Sequence variants of a minibinder against CheW

The target is the purine-binding chemotaxis protein CheW from Carboxylicivirga.

Target sequence: MMKEQMTSIISFLINNEVFAFDTLKVRSILEFDKVTLVPNTKEYLLGVINLHGNIIPIADLRVMMGVEDVVNNVDTAIIVVSDDDKTDSLIGLVVDGVKEVFDLDESEIRESVMNGNTGLVHAFSGCIHQNDEFVHIIDLKEVVQEIEK

Its site consists of strands and neighbouring helical and loop segments, with a mix of nonpolar and charged side chains. The 69-residue binder meets this surface with helices 2, 3 and 4 and the loop after helix 2.

Starting binder sequence: RDPRIEELLRELPPDQRRRIRALLDATERLKETPNGKDKEGIAAFNEANPKLSDDDQAKLRAIYEAARQ

In silico complex, binder last:
């Protein structure tokens, strides 16, 4: 099975740590305080939204990463993504804020540190060191699979 | 913008080229303003992206890969 190559990433914050998705997986960036959720029953599933006729489940990625006592503010964002590049499989992931988009030099990607005591232990496909920060690259497929259990 | 990307865009049908170019422009704007503070840039990204079909998305990925060589 061929792996997709990342060419740029969008980074974001969860509890002051920096994470990223492949920019090509990202379809929209929404302000959390400007959406209206329809409630759902799962703890990290906050509900659904209707985005251009598509019913999109919204999950709190911060809660999935084990953050306690999440706080929403003006910077809180929903990153709408597709793990298989198809429009009919969108989900929204709540983060503490969007940071930046930049081009990825794949020669700088290192393997993730093996430290697997959290719920999404297999969700990291790599790590880069950028501007004195570690940016943890998330394997979106693993996140979607956890949501769909 | 890498001029190789523009050359590859010219090979596309006009409507597809316009949709992909709009998303590329919006993405480049986001690269210029860190910390997510460009609300107009985010709005442009949100406006351009839903207009791309699944085929448009695949073409965009292929163009990036080809331009990198």
């Amino acid at each position: 099975m061929m792996k997709e190559q990342m060419t740029s990433i969008i980074s974001f914050l969860i509890n002051n740590e920096v994470f990223a998705f492949d920019t090509l997986k990202v379809r929209s960036i929404l302000e959390f305080d400007k959406v209206t959720l329809v409630p759902n029953t799962k703890e990290y599933l906050l509900g659904v939204i209707n985005l251009h006729g598509n019913i999109i489940p919204i999950a709190d990625l911060r809660v999935m990463m084990g953050v306690e006592d999440v706080v929403n503010n003006v910077d809180t964002a929903i990153i709408v993504v597709s793990d298989d590049d198809k429009t009919d499989s969108l989900i929204g992931l709540v983060v503490d804020g969007v940071k930046e988009v930049f081009d990825l030099d794949e020669s700088e990607i290192r393997e993730s540190v093996m430290n697997g005591n959290t719920g999404l232990v297999h969700a990291f496909s790599g790590c880069i060191h950028q501007n004195d920060e570690f940016v943890h690259i998330i394997d979106l497929k693993e996140v979607v699979q956890e949501i769909e259990k | 913008r890498d001029p190789r990307i523009e050359e590859l865009l010219r090979e596309l049908p006009p409507d597809q080229r316009r949709r992909i170019r709009a998303l590329l422009d919006a993405t480049e704007r986001l690269k210029e303003t860190p910390n997510g503070k460009d609300k107009e840039g985010i709005a442009a990204f949100n406006e351009a992206n839903p207009k791309l079909s699944d085929d448009d998305q695949a073409k965009l990925r292929a163009i990036y890969e080809a331009a990198r060589q």

All structures and effects on binding described here come from computation, not from measurement. Each design is made from and compared with the baseline, the highest-ranked sequence up to that point.

The first design carries N35L/F45Y. Binder Asn35, in the loop, forms a backbone-to-backbone hydrogen bond with target Lys99, and Phe45, in helix 3, rests against target Val26 and Ile29. The design ranks far higher and becomes the baseline. Leu35 keeps the backbone bond and adds contacts with target Ile10 and the strand from Val98 to Val101, plausibly burying nonpolar surface. Tyr45 touches target Val26 and hydrogen-bonds to its backbone, while binder Pro50 gains a contact with target His52. This comparison alone cannot apportion the gain between the mutations.

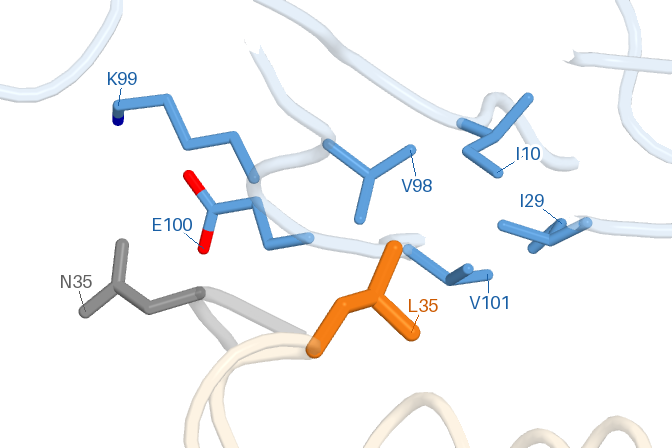
N35L, with the old binder superposed on the new pose, showing the old side chain in gray, the new one in orange, and target Ile10, Ile29 and Val98 to Val101 in blue. Dashes in these pictures mark polar contacts in a single prediction; the text follows the consensus of the predictions, so the two can differ.

R61V changes a helix 4 arginine that forms salt bridges with target Asp22 and Asp85 and lies against Leu24 and Lys25. Predicted binding is much weaker. Valine only grazes target Leu24, and the likely cost is the loss of a long, positive side chain able to reach both aspartates.

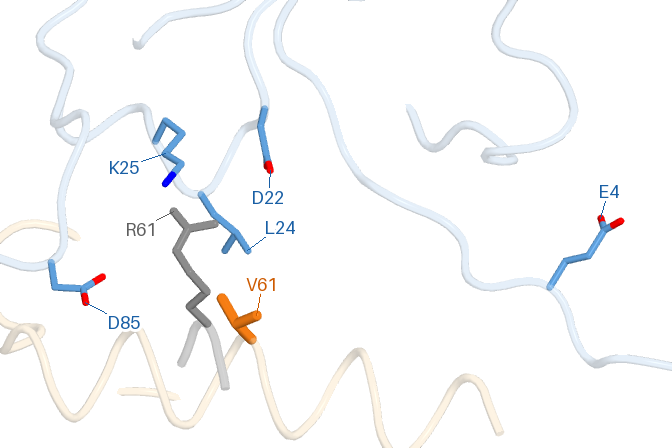
R61V with target Glu4, Asp22, Leu24, Lys25 and Asp85.

K31Q/L35N alters Lys31 in helix 2, which contacts target Val101 and forms a salt bridge with Asp103, and Leu35, which covers target Ile10 and Val98 to Val101. This design ranks far lower, and the binder cannot be placed reliably on the target. Loss of the charge, of the nonpolar cover or of both could be responsible.

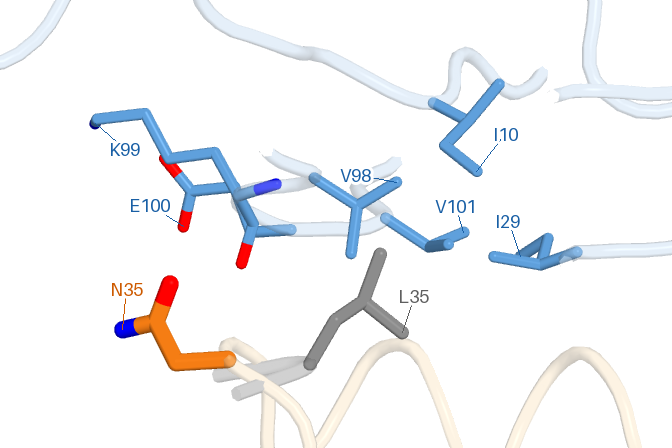
L35N, superposed on the baseline pose, with target Ile10, Ile29 and Val98 to Val101.

In K31Y/R61K, the lysine paired with target Asp103 becomes aromatic, and the arginine paired with target Asp22 and Asp85 becomes lysine. The result is much weaker predicted binding, with no dependable model of the complex. Tyrosine cannot form a salt bridge, and lysine may span the aspartates less well than arginine, but the two effects are not separated.

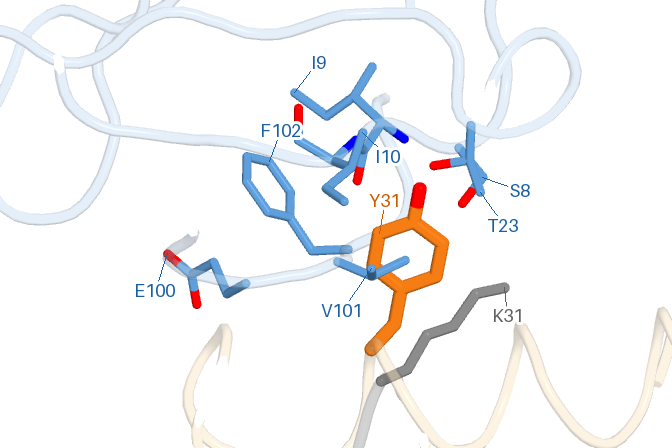
K31Y, superposed on the baseline pose, with target residues including Ile10, Thr23 and Val101.

A58N replaces a helix 4 alanine at the edge of contact with target Asp85. The design ranks lower. Asn58 is just as marginal a contact; elsewhere, binder Tyr45 gains target Thr23 and binder Pro50 loses target His52. These shifts do not clearly explain the result.

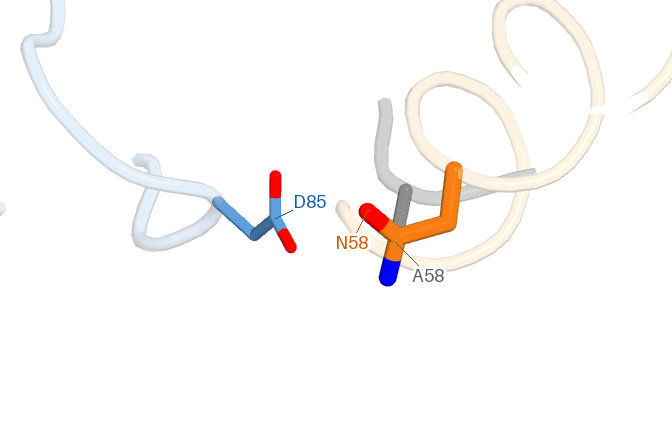
A58N beside target Asp85.

Y45F removes the hydroxyl from the tyrosine that touches target Val26 and hydrogen-bonds to its backbone. Predicted binding is much stronger, and this design becomes the baseline, with Leu35 retained. Phe45 lies against target Val26 and Arg27. A plausible reason is that the hydrogen bond does not repay the cost of taking a hydroxyl out of water. Position 45 is now back to its starting residue, which points to N35L as the source of the earlier gain.

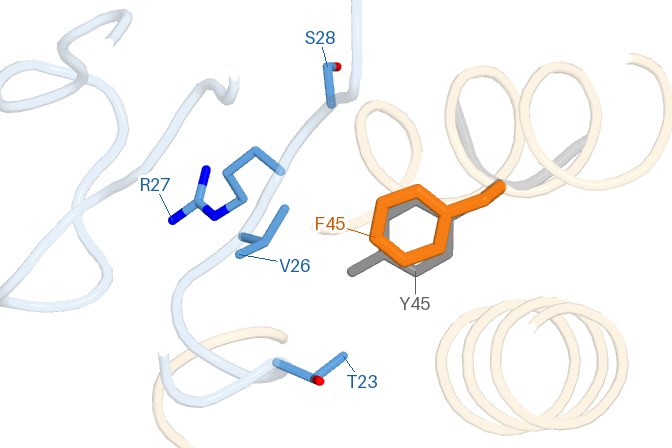
Y45F with target Thr23, Val26, Arg27 and Ser28.

L30Q puts a polar amide in place of the helix 2 leucine that contacts target Val101. It ranks far below the baseline and yields no trustworthy bound arrangement. The contact with valine probably depends on a nonpolar side chain of suitable shape.

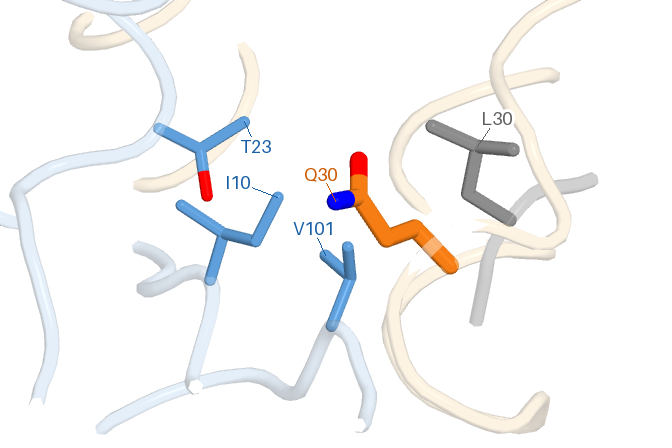
L30Q, superposed on the baseline pose, with target Ile10, Thr23 and Val101.

N49Q/D54I changes two polar residues. Asn49, in helix 3, touches target Arg27 and hydrogen-bonds to the backbone of Val26 and Arg27. Asp54, in helix 4, touches target Lys86 and hydrogen-bonds to both the backbone and side chain of Thr87. Predicted binding weakens greatly. Gln49 still touches target Arg27 but now bonds to the backbone of Leu24 and Val26, and Ile54 makes no persistent contact. Binder Phe45 gains target Ile10 and Thr23, while binder Leu35, Pro50 and Gln57 lose target Ile10, His52 and Arg27, respectively. The longer amide may displace the interface, and isoleucine cannot replace the bonds to Thr87, so either mutation could account for the drop.

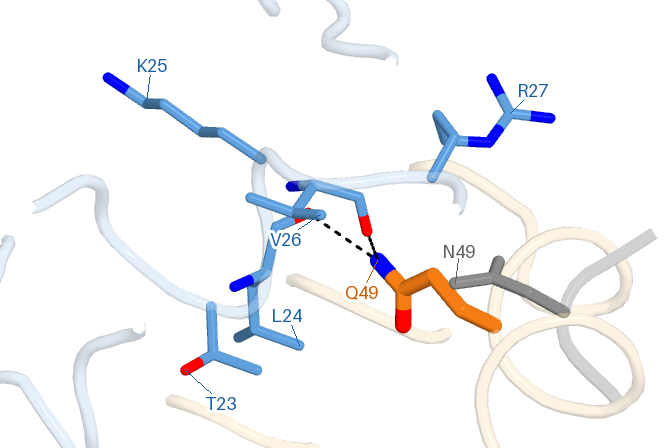
N49Q with target Thr23 to Arg27.

L30A/R61H shortens both the leucine against target Val101 and the arginine that bridges target Asp22 and Asp85. The pair ranks much lower, and the binder's position is uncertain. Alanine offers little nonpolar surface and histidine is mostly uncharged at neutral pH, so both may contribute.

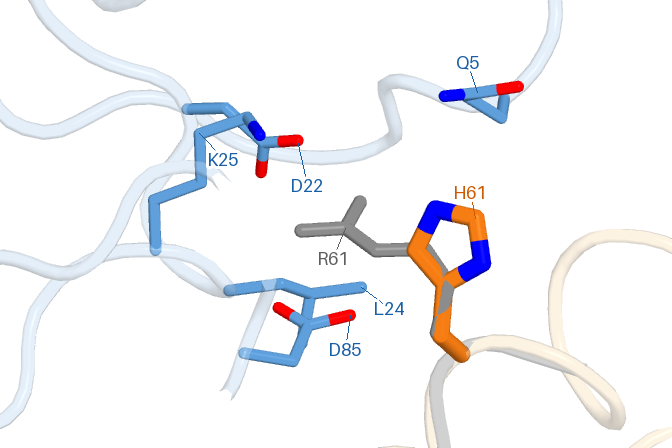
R61H, superposed on the baseline pose, with target Gln5, Asp22, Leu24, Lys25 and Asp85.

K31R/F45T exchanges the lysine at target Val101 and Asp103 for arginine, and the ring against target Val26 and Arg27 for threonine. Predicted binding is far weaker, and no reliable complex emerges. Loss of the ring is a plausible cause, although arginine may also fit poorly despite keeping the charge.

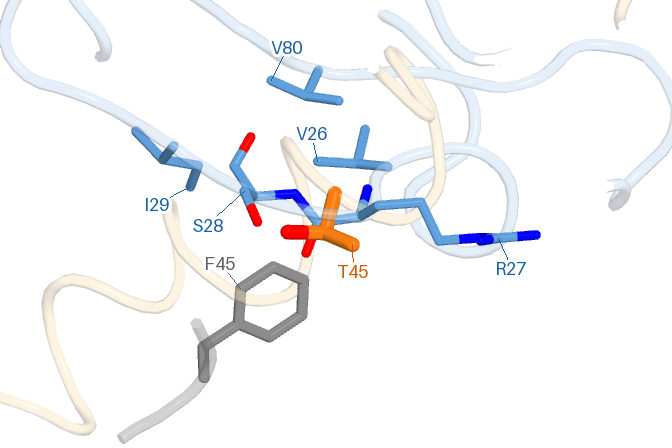
F45T, superposed on the baseline pose, with target Val26 to Ile29 and Val80.

Q57V affects a helix 4 glutamine that lies against target Arg27. This variant ranks far lower. Val57 contacts target Asp85 instead, binder Asn49 loses its bond to the target Arg27 backbone, and binder Arg68 loses a salt bridge with target Glu106. A short, branched side chain seems unable to reach Arg27, and may also disturb the seating of the helix.

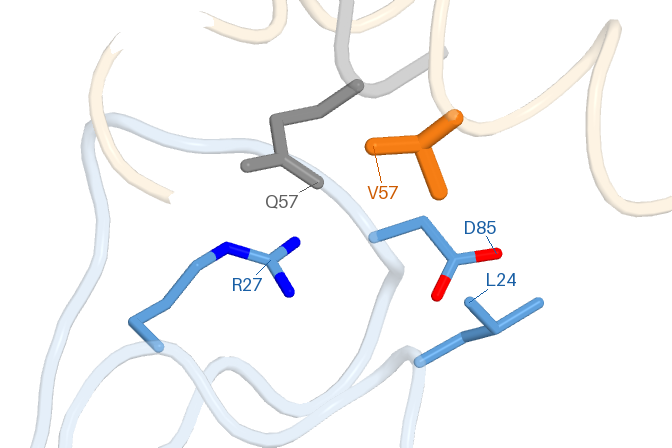
Q57V with target Leu24, Arg27 and Asp85.

K31L changes only the lysine that touches target Val101 and pairs with Asp103. Much weaker binding is predicted, without a well-defined placement of the binder. Leucine could in principle supply nonpolar contact, so the result suggests that lysine's charge or its slender reach matters here.

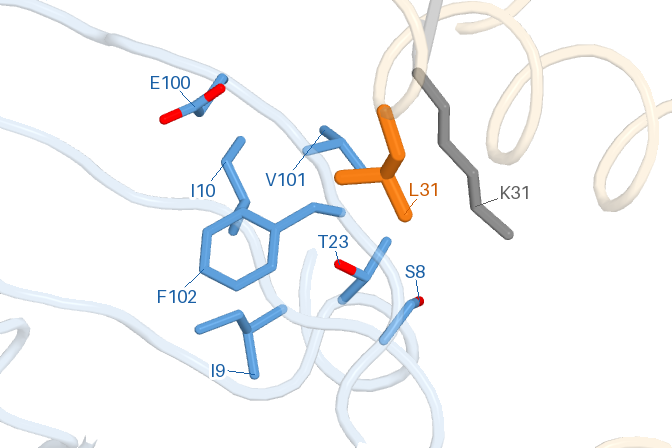
K31L, superposed on the baseline pose, with target residues including Ile10, Glu100 and Val101.

K39S replaces the helix 3 lysine that forms a salt bridge with target Glu31. The design ranks far lower, and its contacts cannot be assigned with confidence. Serine is short and neutral, making loss of the charge pair the likely explanation.

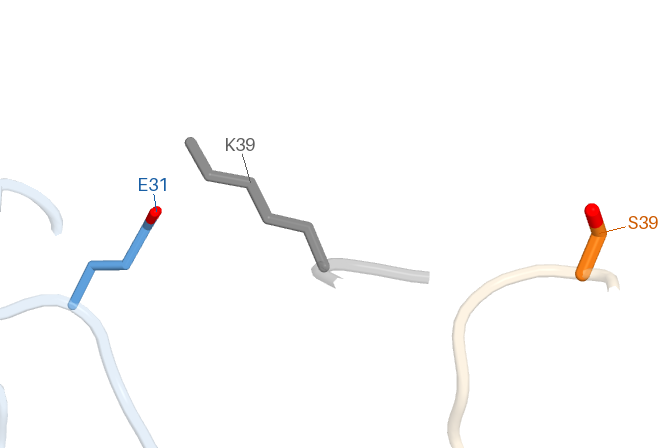
K39S, superposed on the baseline pose, with target Glu31.

K39Y puts a large aromatic residue in place of the same partner of target Glu31. Predicted binding is again much weaker, and the complex is poorly defined. Since neither a small nor a large hydroxyl-bearing residue substitutes for lysine, the position appears to need positive charge.

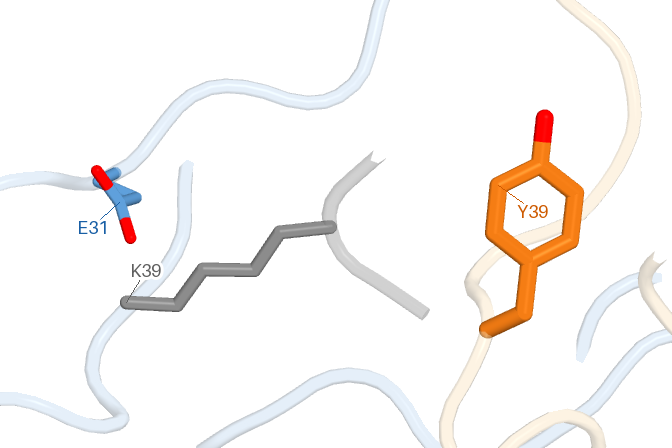
K39Y, superposed on the baseline pose, with target Glu31.

N46M alters a helix 3 asparagine that touches target Ser28 and hydrogen-bonds to the backbone of Ile29. It ranks much lower, with no credible bound orientation. Methionine lacks the amide, and probably leaves a backbone group of the target strand without a partner.

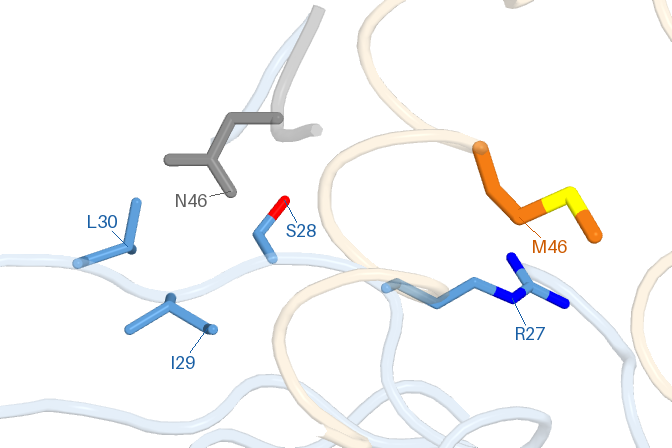
N46M, superposed on the baseline pose, with target Arg27 to Leu30.

L30F enlarges the binder leucine against target Val101 while keeping it nonpolar. Predicted binding is far weaker, and the binder's placement is unreliable. Taken with L30Q, this suggests that the position selects for size and shape as well as nonpolar character, with too little room for a rigid ring.

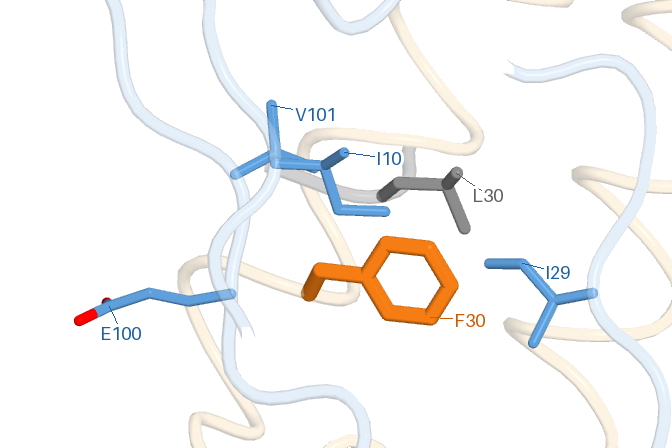
L30F with target Ile10, Ile29, Glu100 and Val101.

D54T/Y64E changes two helix 4 residues: the aspartate that touches target Lys86 and hydrogen-bonds to Thr87, and the tyrosine that rests on target Thr7 and Leu24. The design ranks far lower. Thr54 only brushes target Asp85, Lys86 and Asp88. Glu64 still touches target Leu24 and now hydrogen-bonds to Thr7, while binder Arg68 loses its salt bridge with target Glu106. The new bond apparently does not offset the losses, though the share of each mutation is unknown.

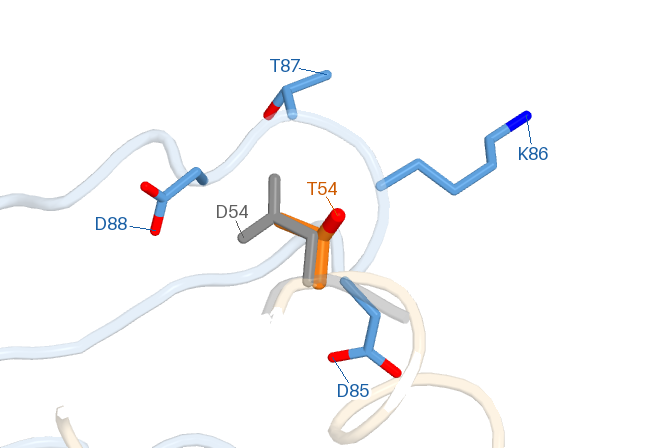
D54T with target Asp85 to Asp88.

The best design overall is the baseline produced by Y45F. It differs from the start only by N35L, ranks far higher than the start, and has a confidently predicted interface.

Final binder sequence: RDPRIEELLRELPPDQRRRIRALLDATERLKETPLGKDKEGIAAFNEANPKLSDDDQAKLRAIYEAARQ

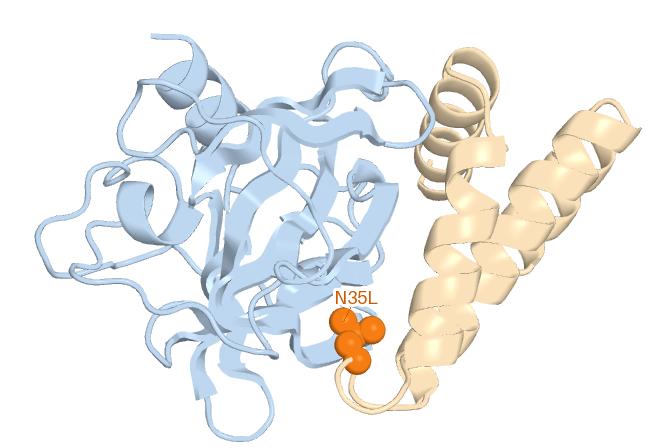
The whole final complex, with the target in pale blue, the binder in pale orange and the N35L side chain as orange spheres.

The predictions favor a binder that covers the nonpolar parts of this site with closely fitting side chains. These are leucine at position 35 over target Ile10 and Val98 to Val101, leucine at 30 against Val101, and phenylalanine at 45 against Val26 and Arg27. They also favor long, positive side chains opposite the target's acidic residues: binder Lys31 at Asp103, Lys39 at Glu31, and Arg61 at Asp22 and Asp85. Amides suit the target stretch from Val26 to Ile29, where binder Asn46 bonds to the backbone and Gln57 lies against target Arg27. Binder Asn49, Asp54 at the target Thr87 loop, and Tyr64 at target Thr7 and Leu24 also appear worth keeping, although that evidence comes only from paired mutations.

The predictions disfavor removing the positive charges at binder positions 31, 39 and 61, placing a polar or bulkier residue at 30, adding a hydroxyl to the ring at 45, and replacing the amides at 46 and 57 with nonpolar side chains. Less strongly, they disfavor asparagine in place of alanine at 58.